# Mutations in a minibinder against a Flavobacteriales translational machinery protein

Target sequence, possibly a single domain of the protein: MKAIGIWMDHSSANLIDLNNENKNRSIQSDFSFREREEVLKKGEKHMHNKEKHMHQVYYKEIANAIWNYNHILLFGPTDAKAELHHYLLKDSHFKNIQIDIASSDKMTDNQKEAFVKEHFMR

Starting binder sequence: PPERLTEEERRELARLLGLDLEEIEETAEVAYDYAERRGLSVRASFEALKRLVRENPELKREAAERKDERPDFDAIDFFFFLLNYMENQ

Structure prediction before any mutation:
Amino acid sequence: MKAIGIWMDHSSANLIDLNNENKNRSIQSDFSFREREEVLKKGEKHMHNKEKHMHQVYYKEIANAIWNYNHILLFGPTDAKAELHHYLLKDSHFKNIQIDIASSDKMTDNQKEAFVKEHFMR
Amino acid sequence: PPERLTEEERRELARLLGLDLEEIEETAEVAYDYAERRGLSVRASFEALKRLVRENPELKREAAERKDERPDFDAIDFFFFLLNYMENQ
């Protein structure tokens, strides 16, 4: 079994592979909350095209990084984990993979690792 | 401002990856923004991609298999596929 935990919000995703620590990394969203608010004030049409590309990059980078895992835990404090889950399920590859979702508050790196360990070591 | 690939280099990239030039052009600004935010040299990345594809002919077959599983697999997905492959070498 190849398992990975992902602690994420709309700004970043921390990838946590307990069996291969050199795969642990952070994936950043290129679209900040502040930039999004500024564009929304200027006009939705202009923002729609740029926001679409920024969402694609963030979720695509995550999906490609986790392609070879067969058990995935998505956790974190925002709806980003549900959005990623919906994105992944468009792909037939991920439809056959176990994906678990959990809510969590903001955590330290040690807490994130412990959460992942407890989840997969049950 | 960060460097950009020339028109000829973009055509070479499209041929190398088996993608339409239009696909490369549509996603180019996203890739440049990504490179800038990560501190990656566009020129160095292009040369590394060329070397990677030449040395690993199975990459096109593996990418094609992913495209079969995910119909909206595009040039941005291919970019991240190659990036992850290089990082796991």
């Amino acid at each position: 079994m190849k398992a990975i935990g992902i602690w994420m919000d709309h700004s970043s995703a921390n990838l946590i592979d307990l069996n291969n620590e050199n795969k642990n990394r952070s994936i950043q969203s290129d679209f900040s909350f502040r930039e999004r608010e500024e564009v929304l004030k200027k006009g939705e049409k202009h923002m729609h095209n740029k926001e679409k590309h920024m969402h694609q990059v963030y979720y695509k980078e995550i999906a490609n990084a986790i392609w070879n895992y067969n058990h995935i835990l998505l956790f974190g404090p925002t709806d980003a984990k549900a959005e990623l889950h919906h994105y992944l399920l468009k792909d037939s590859h991920f439809k056959n993979i176990q994906i678990d979702i959990a809510s969590s508050d903001k955590m330290t790196d040690n807490q994130k690792e412990a959460f992942v360990k407890e989840h997969f070591m049950r | 401002p960060p460097e950009r690939l020339t028109e000829e280099e973009r055509r070479e990239l499209a041929r190398l990856l088996g993608l339409d030039l239009e696909e490369i052009e549509e996603t180019a600004e996203v890739a440049y923004d990504y490179a800038e935010r990560r501190g990656l040299s566009v020129r160095a990345s292009f040369e590394a991609l060329k070397r990677l594809v030449r040395e690993n002919p199975e990459l096109k077959r593996e990418a094609a298999e992913r495209k079969d599983e995910r119909p909206d697999f595009d040039a941005i997905d291919f970019f991240f596929f190659l990036l992850n492959y290089m990082e796991n070498q």

The site centred on the target helix bearing H53, V57, K60, E61 and N64. It extended to the strand residues R25 and Q28 and the nearby D30 on one side, and to W67, Y87, D91 and S92 on the other. The 89-residue binder approached it with helices 2, 4 and 5 and the loop before helix 5.

All structures and binding effects described here were computed, and none was measured. Each design was compared with the parent sequence, meaning the best design up to that point. Mutation positions always refer to the binder.

## Helices 4 and 5 and their connecting loop

Under E to A at position 69, the interface was predicted to become stronger. In helix 4, the glutamate had rested against target H93, with its negative charge close to that of target D91. Alanine gave up the H93 contact but kept the backbone hydrogen bond to target S92, and binder R70 gained a hydrogen bond to the backbone of target Y87. Relief of charge repulsion probably contributed. This design became the parent sequence.

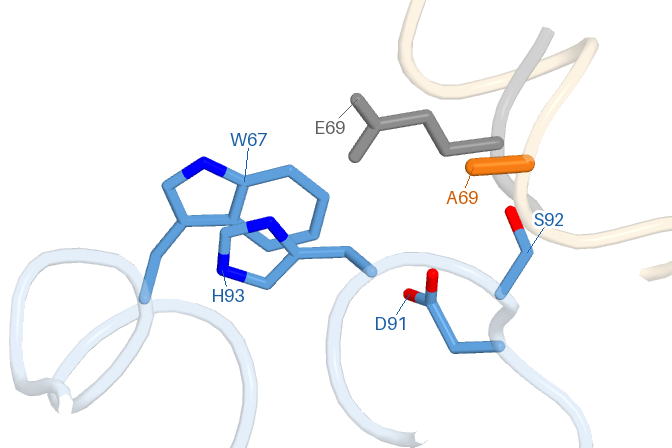
E to A at position 69 beside target W67, D91, S92 and H93, with the old side chain gray, the new one orange and target residues blue. Dashes in these pictures mark polar contacts in a single prediction; the text counts only contacts that most of the models share.

With E to Q at position 87 in place, predicted binding was about the same as for the parent sequence. The salt bridge from helix 5 to target R25 became a hydrogen bond, suggesting that a neutral polar group served about as well as a charge. The mutation was not retained.

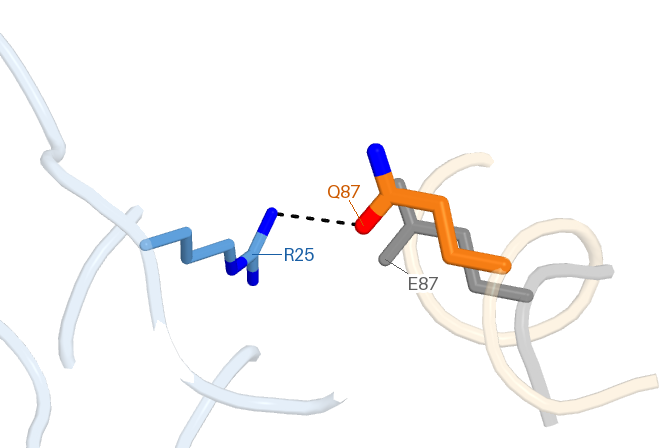
E to Q at position 87, shown with target R25.

With R to I at position 66 and N to Y at position 84, the modelled association deteriorated sharply. Binder R66, in helix 4, had hydrogen-bonded to target N64 and lain against target W67, while binder N84, in helix 5, had bonded to the N64 backbone. The variant could not be placed reliably on the target, and this design did not separate the two effects.

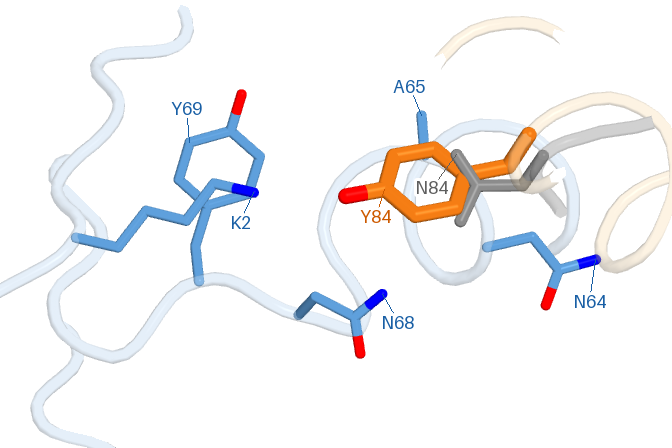
N to Y at position 84, near target N64, A65, N68 and Y69.

When the binder carried F to V at position 78, its predicted affinity fell. Neither side chain made lasting contact with the target, although binder R66 lost its hydrogen bond to target N64. The effect was probably indirect, perhaps because the smaller residue supported helix 5 less well.

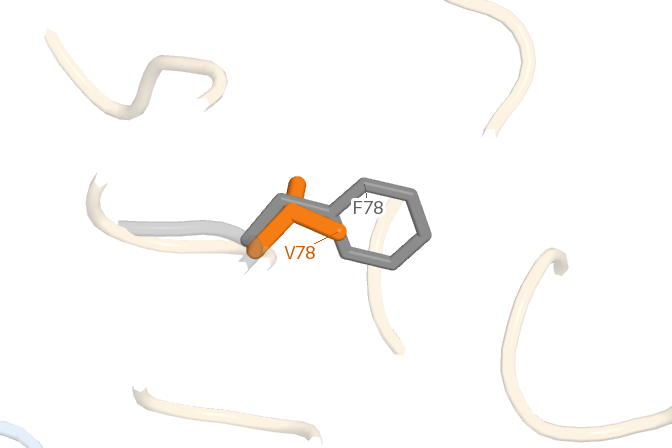
F to V at position 78, with no target residue close enough to be drawn.

Under R to Y at position 37 and R to W at position 70, the computed interface became much weaker. In helix 2, tyrosine stayed against target Q28 and D30 but lost the arginine's hydrogen bonding there. In the loop, tryptophan reached target A63 and W67 but gave up the salt bridge to target D91 and the hydrogen bond to the Y87 backbone. Aromatic bulk apparently did not compensate for the lost polar interactions.

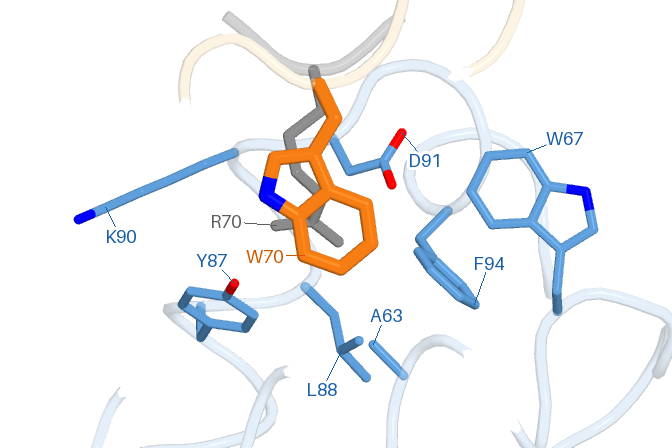
R to W at position 70, among target W67, Y87, L88 and D91.

With R to M at position 66, A to E at position 69 and E to L at position 87 in place, predicted binding was weaker than for the parent sequence. Methionine kept the contact with target W67 but not the hydrogen bond to N64. Glutamate returned a negative charge to the vicinity of target D91, and leucine only grazed target R25, ending that salt bridge. Any of these could have contributed.

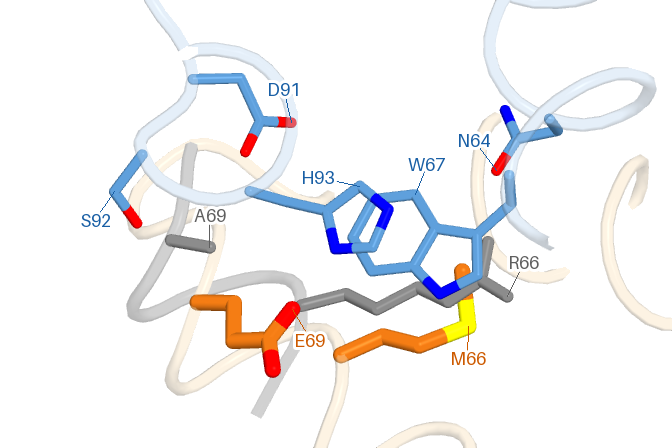
A to E at position 69 and R to M at position 66, with target N64, W67, D91 and S92.

## The periphery and the contacts around target K60 and W67

With L to M at position 40, F to M at position 81 and M to R at position 86, the modelled association improved. Positions 40, in a loop, and 86, in helix 5, had no persistent target contact before or after, and position 81 only brushed target N64 throughout. Binder R37 gained a salt bridge to target E61, but the mutated residues' own contacts did not explain the gain. All three mutations entered the parent sequence.

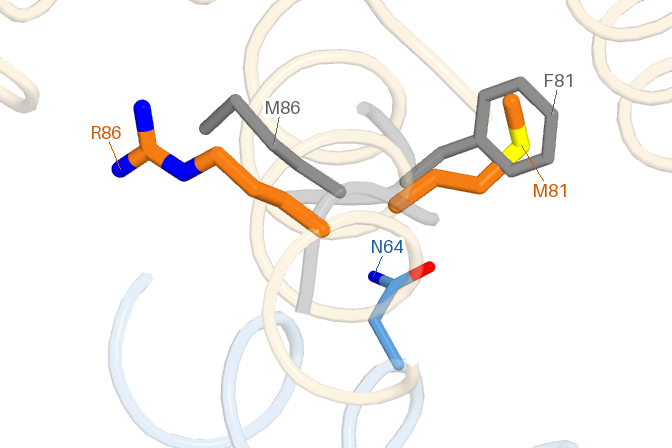
F to M at position 81 and M to R at position 86, with target N64.

When the binder carried D to Y at position 33, D to Y at position 74 and I to V at position 76, its predicted affinity fell steeply. Binder D33 had hydrogen-bonded to the backbone of target S32. Binder D74 had formed a salt bridge with target K60, against which binder I76 also rested. No dependable complex emerged, possibly because K60 lost both a countercharge and some nonpolar cover.

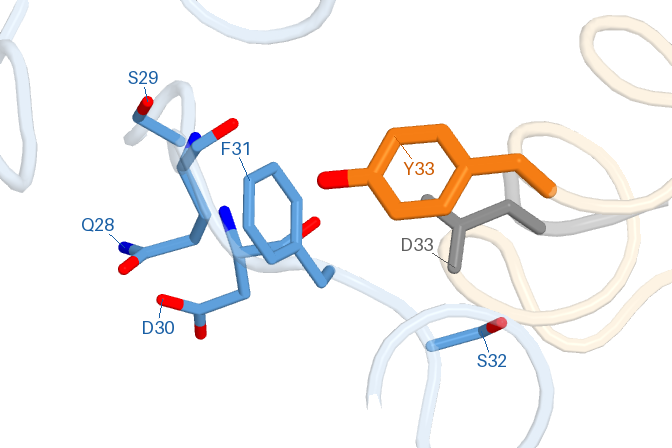
D to Y at position 33, laid onto the earlier design's pose, near target Q28, D30 and S32.

Under A to G at position 69, the interface was predicted to become much weaker, and the binding arrangement was left uncertain. The alanine had bonded to target S92 through its backbone, which glycine could in principle also do. Glycine is flexible and a poor helix former, however, so it may have loosened the part of helix 4 that presented this bond.

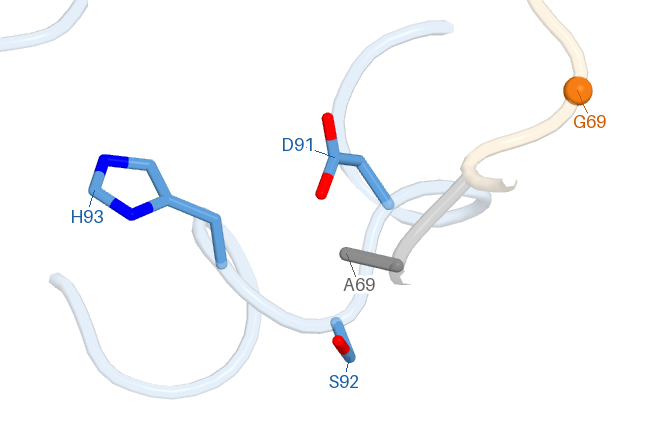
A to G at position 69, laid onto the earlier design's pose, with target D91, S92 and H93.

With R to I at position 66 in place on its own, predicted binding was far weaker than for the parent sequence, and the binder could not be docked with confidence. This mutation was therefore sufficient to account for the earlier result with position 84. Short, branched isoleucine cannot donate a side-chain hydrogen bond to target N64, and it probably lacked the reach along target W67 that methionine had preserved.

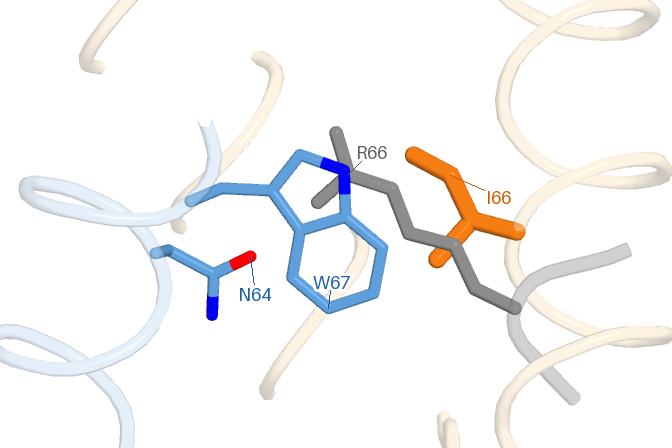
R to I at position 66, with target N64 and W67.

## Helix 2 and the central target helix

With Y to W at position 34 and L to M at position 49, the modelled association improved. The tyrosine in helix 2 had made only marginal contact with target E61, whereas tryptophan lay against both V57 and E61. Nearby, binder V30 shifted from target V57 to H53 and M54, binder D33 gained a salt bridge to target K50, and binder R37 lost its bridge to E61. Position 49, in helix 3, remained out of steady contact. Better coverage by the larger ring was a plausible cause, although it was not tested alone. Both mutations joined the parent sequence.

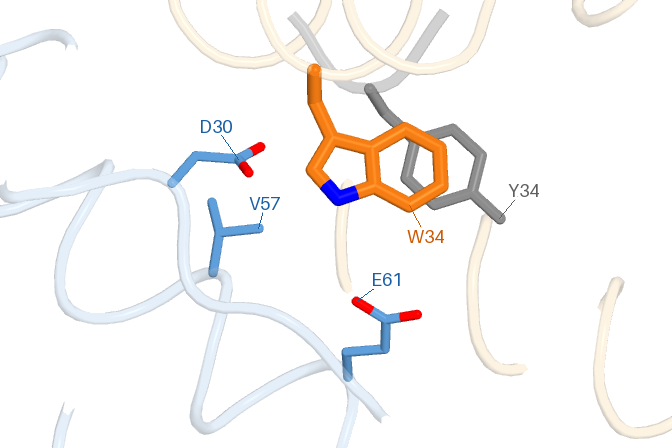
Y to W at position 34, with the old binder laid onto the new pose, beside target D30, V57 and E61.

When the binder carried R to Y at position 38, E to N at position 62 and R to S at position 70, its predicted affinity dropped greatly. At position 38, a salt bridge to target D30 gave way to a hydrogen bond with the backbone of target S26. Position 62 lost a slight contact with target W67. Serine at position 70 still touched target D91 but no longer engaged Y87, and the bond between binder A69 and target S92 disappeared. Removal of the arginines seemed the likeliest cause.

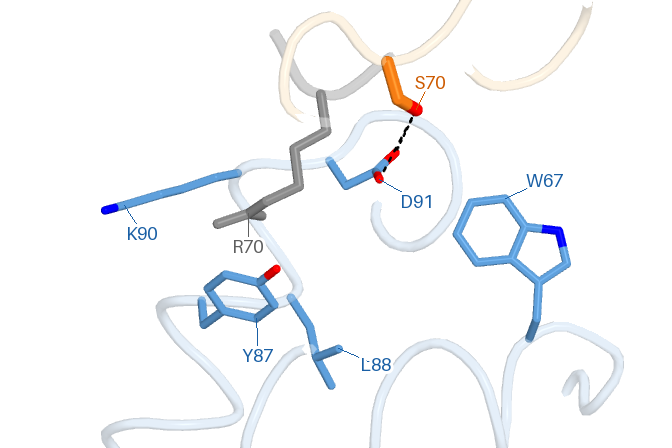
R to S at position 70, with target W67, Y87 and D91.

Under A to Y at position 69, I to Y at position 76 and F to G at position 80, the computed interface became much weaker, with no trustworthy placement. In helix 5, binder F80 had covered target V57, K60, E61 and N64, with binder I76 also against V57 and K60. Glycine removed that central ring, while the tyrosines may have crowded this patch and the backbone contact with target S92.

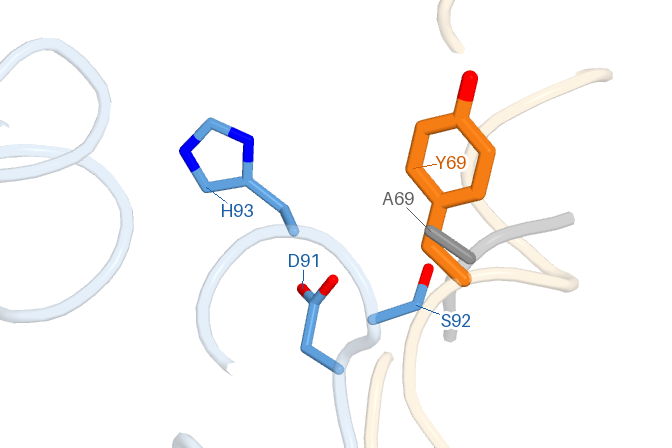
A to Y at position 69, laid onto the earlier design's pose, with target D91, S92 and H93.

With E to K at position 26, D to Y at position 77 and E to Y at position 87 in place, predicted binding was far weaker than for the parent sequence, and the geometry was unresolved. Binder E26 had only skimmed target H53, as binder E87 had target K23 and R25. Binder D77 had lain against target K60 and formed a salt bridge with it, making its loss the leading suspect.

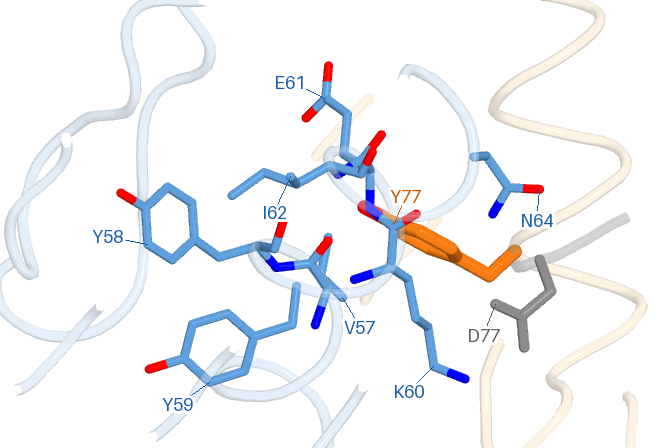
D to Y at position 77, laid onto the earlier design's pose, near target V57, K60, E61 and N64.

## The flanks of the site and target N64

With R to K at position 37 and A to S at position 69, the modelled association seemed to hold. Lysine remained against target D30 without the arginine's salt bridge. Serine kept the backbone bond to target S92 and added a hydrogen bond to target D91. Either both mutations were nearly neutral or their effects offset each other. The parent sequence was unchanged.

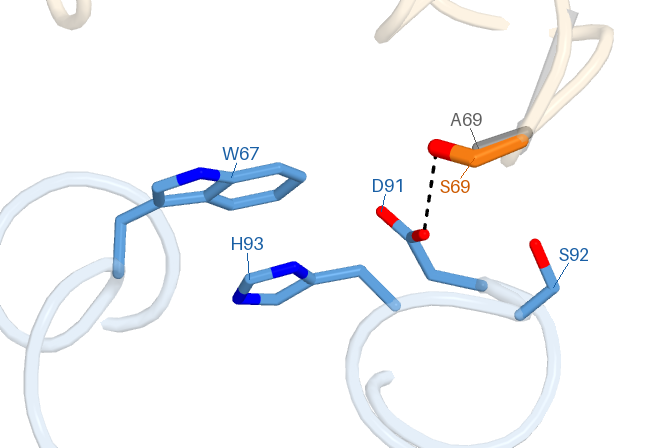
A to S at position 69, with target W67, D91, S92 and H93.

When the binder carried R to S at position 66 and F to V at position 80, its predicted affinity fell sharply, and no reliable complex was obtained. Serine was probably too short to span target N64 and W67, and valine offered far less surface than phenylalanine to the stretch from target V57 to N64.

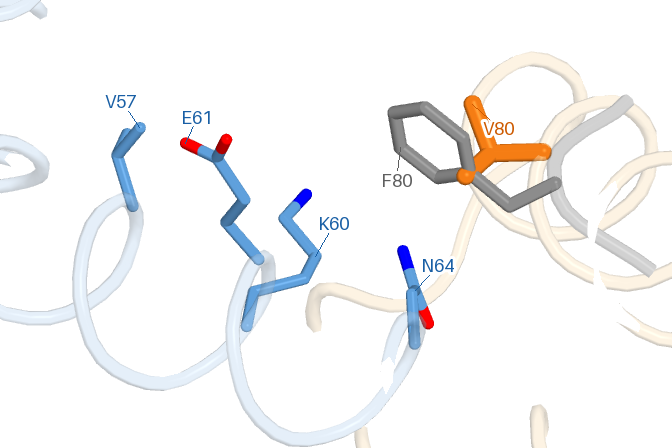
F to V at position 80, with target V57, K60, E61 and N64.

Under D to Y at position 33 and R to Y at position 66, the interface was predicted to become much weaker, with the binder's position uncertain. The first mutation removed the charge that had paired with target K50. The second put a rigid ring where flexible arginine had met target N64 and W67. Their effects could not be distinguished.

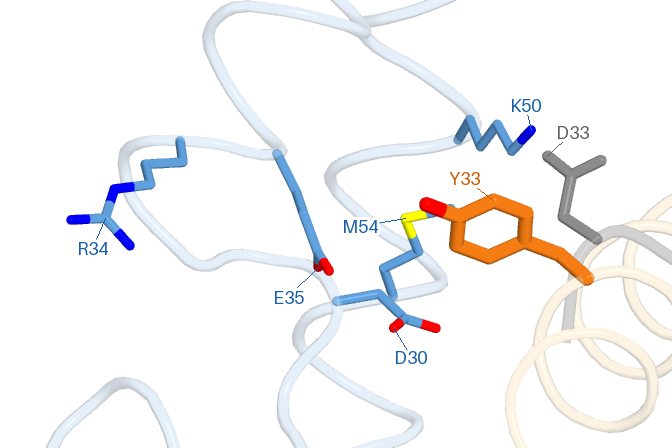
D to Y at position 33, near target D30, E35, K50 and M54.

With V to A at position 30 and R to E at position 66 in place, predicted binding was far weaker than for the parent sequence, and the model gave no credible arrangement. Binder V30 had nestled against target K50, H53 and M54, which alanine would cover less well. Glutamate at position 66 reversed the charge and shortened the side chain facing target N64 and W67. Either change may have been responsible.

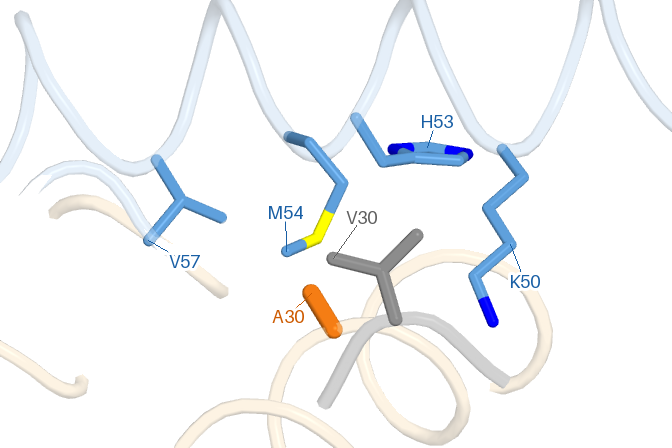
V to A at position 30, with target K50, H53, M54 and V57.

## The complete interface

The best design overall combined Y to W at position 34, L to M at 40, L to M at 49, E to A at 69, F to M at 81 and M to R at 86. It was predicted to bind far better than the starting design, with a confidently modelled interface.

Final binder sequence: PPERLTEEERRELARLLGLDLEEIEETAEVAYDWAERRGMSVRASFEAMKRLVRENPELKREAAERKDARPDFDAIDFFFMLLNYRENQ

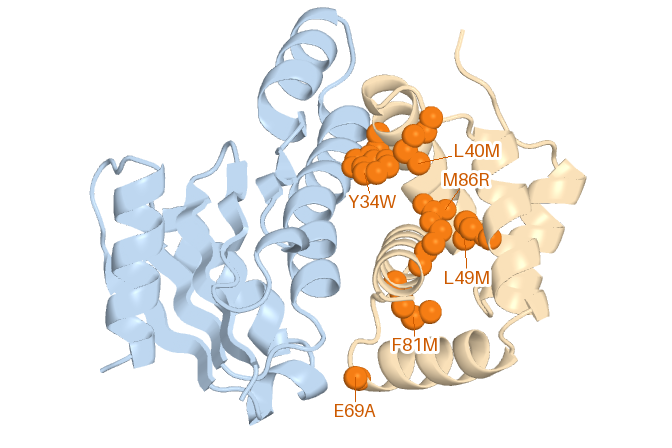
The whole final complex, with the target pale blue, the binder pale orange and side chains that differ from the start as orange spheres.

The predictions favored nonpolar cover along the central target helix: binder V30 against target K50, H53 and M54, binder W34 against V57 and E61, and binder I76 and F80 over V57 and K60. Complementary charges bordered this patch, with binder D74 and D77 at target K60, binder D33 at target K50, and binder R37 and R38 at target D30. Most of these preferences rested on designs with several mutations.

The clearest evidence concerned helix 4. The predictions favored arginine at position 66, long enough to lie along target W67 and able to hydrogen-bond to N64. At position 69 they favored a small residue that preserved the backbone bond to target S92, namely alanine or possibly serine. Arginine was also preferred at position 70, facing target Y87 and D91, whereas position 87 tolerated glutamine.

The predictions argued against glycine or glutamate at position 69, isoleucine at position 66, and shrinking F78 to valine despite its lack of target contact. Less directly, they disfavored smaller residues at position 80 and aromatic rings in place of the charged side chains bordering the central patch.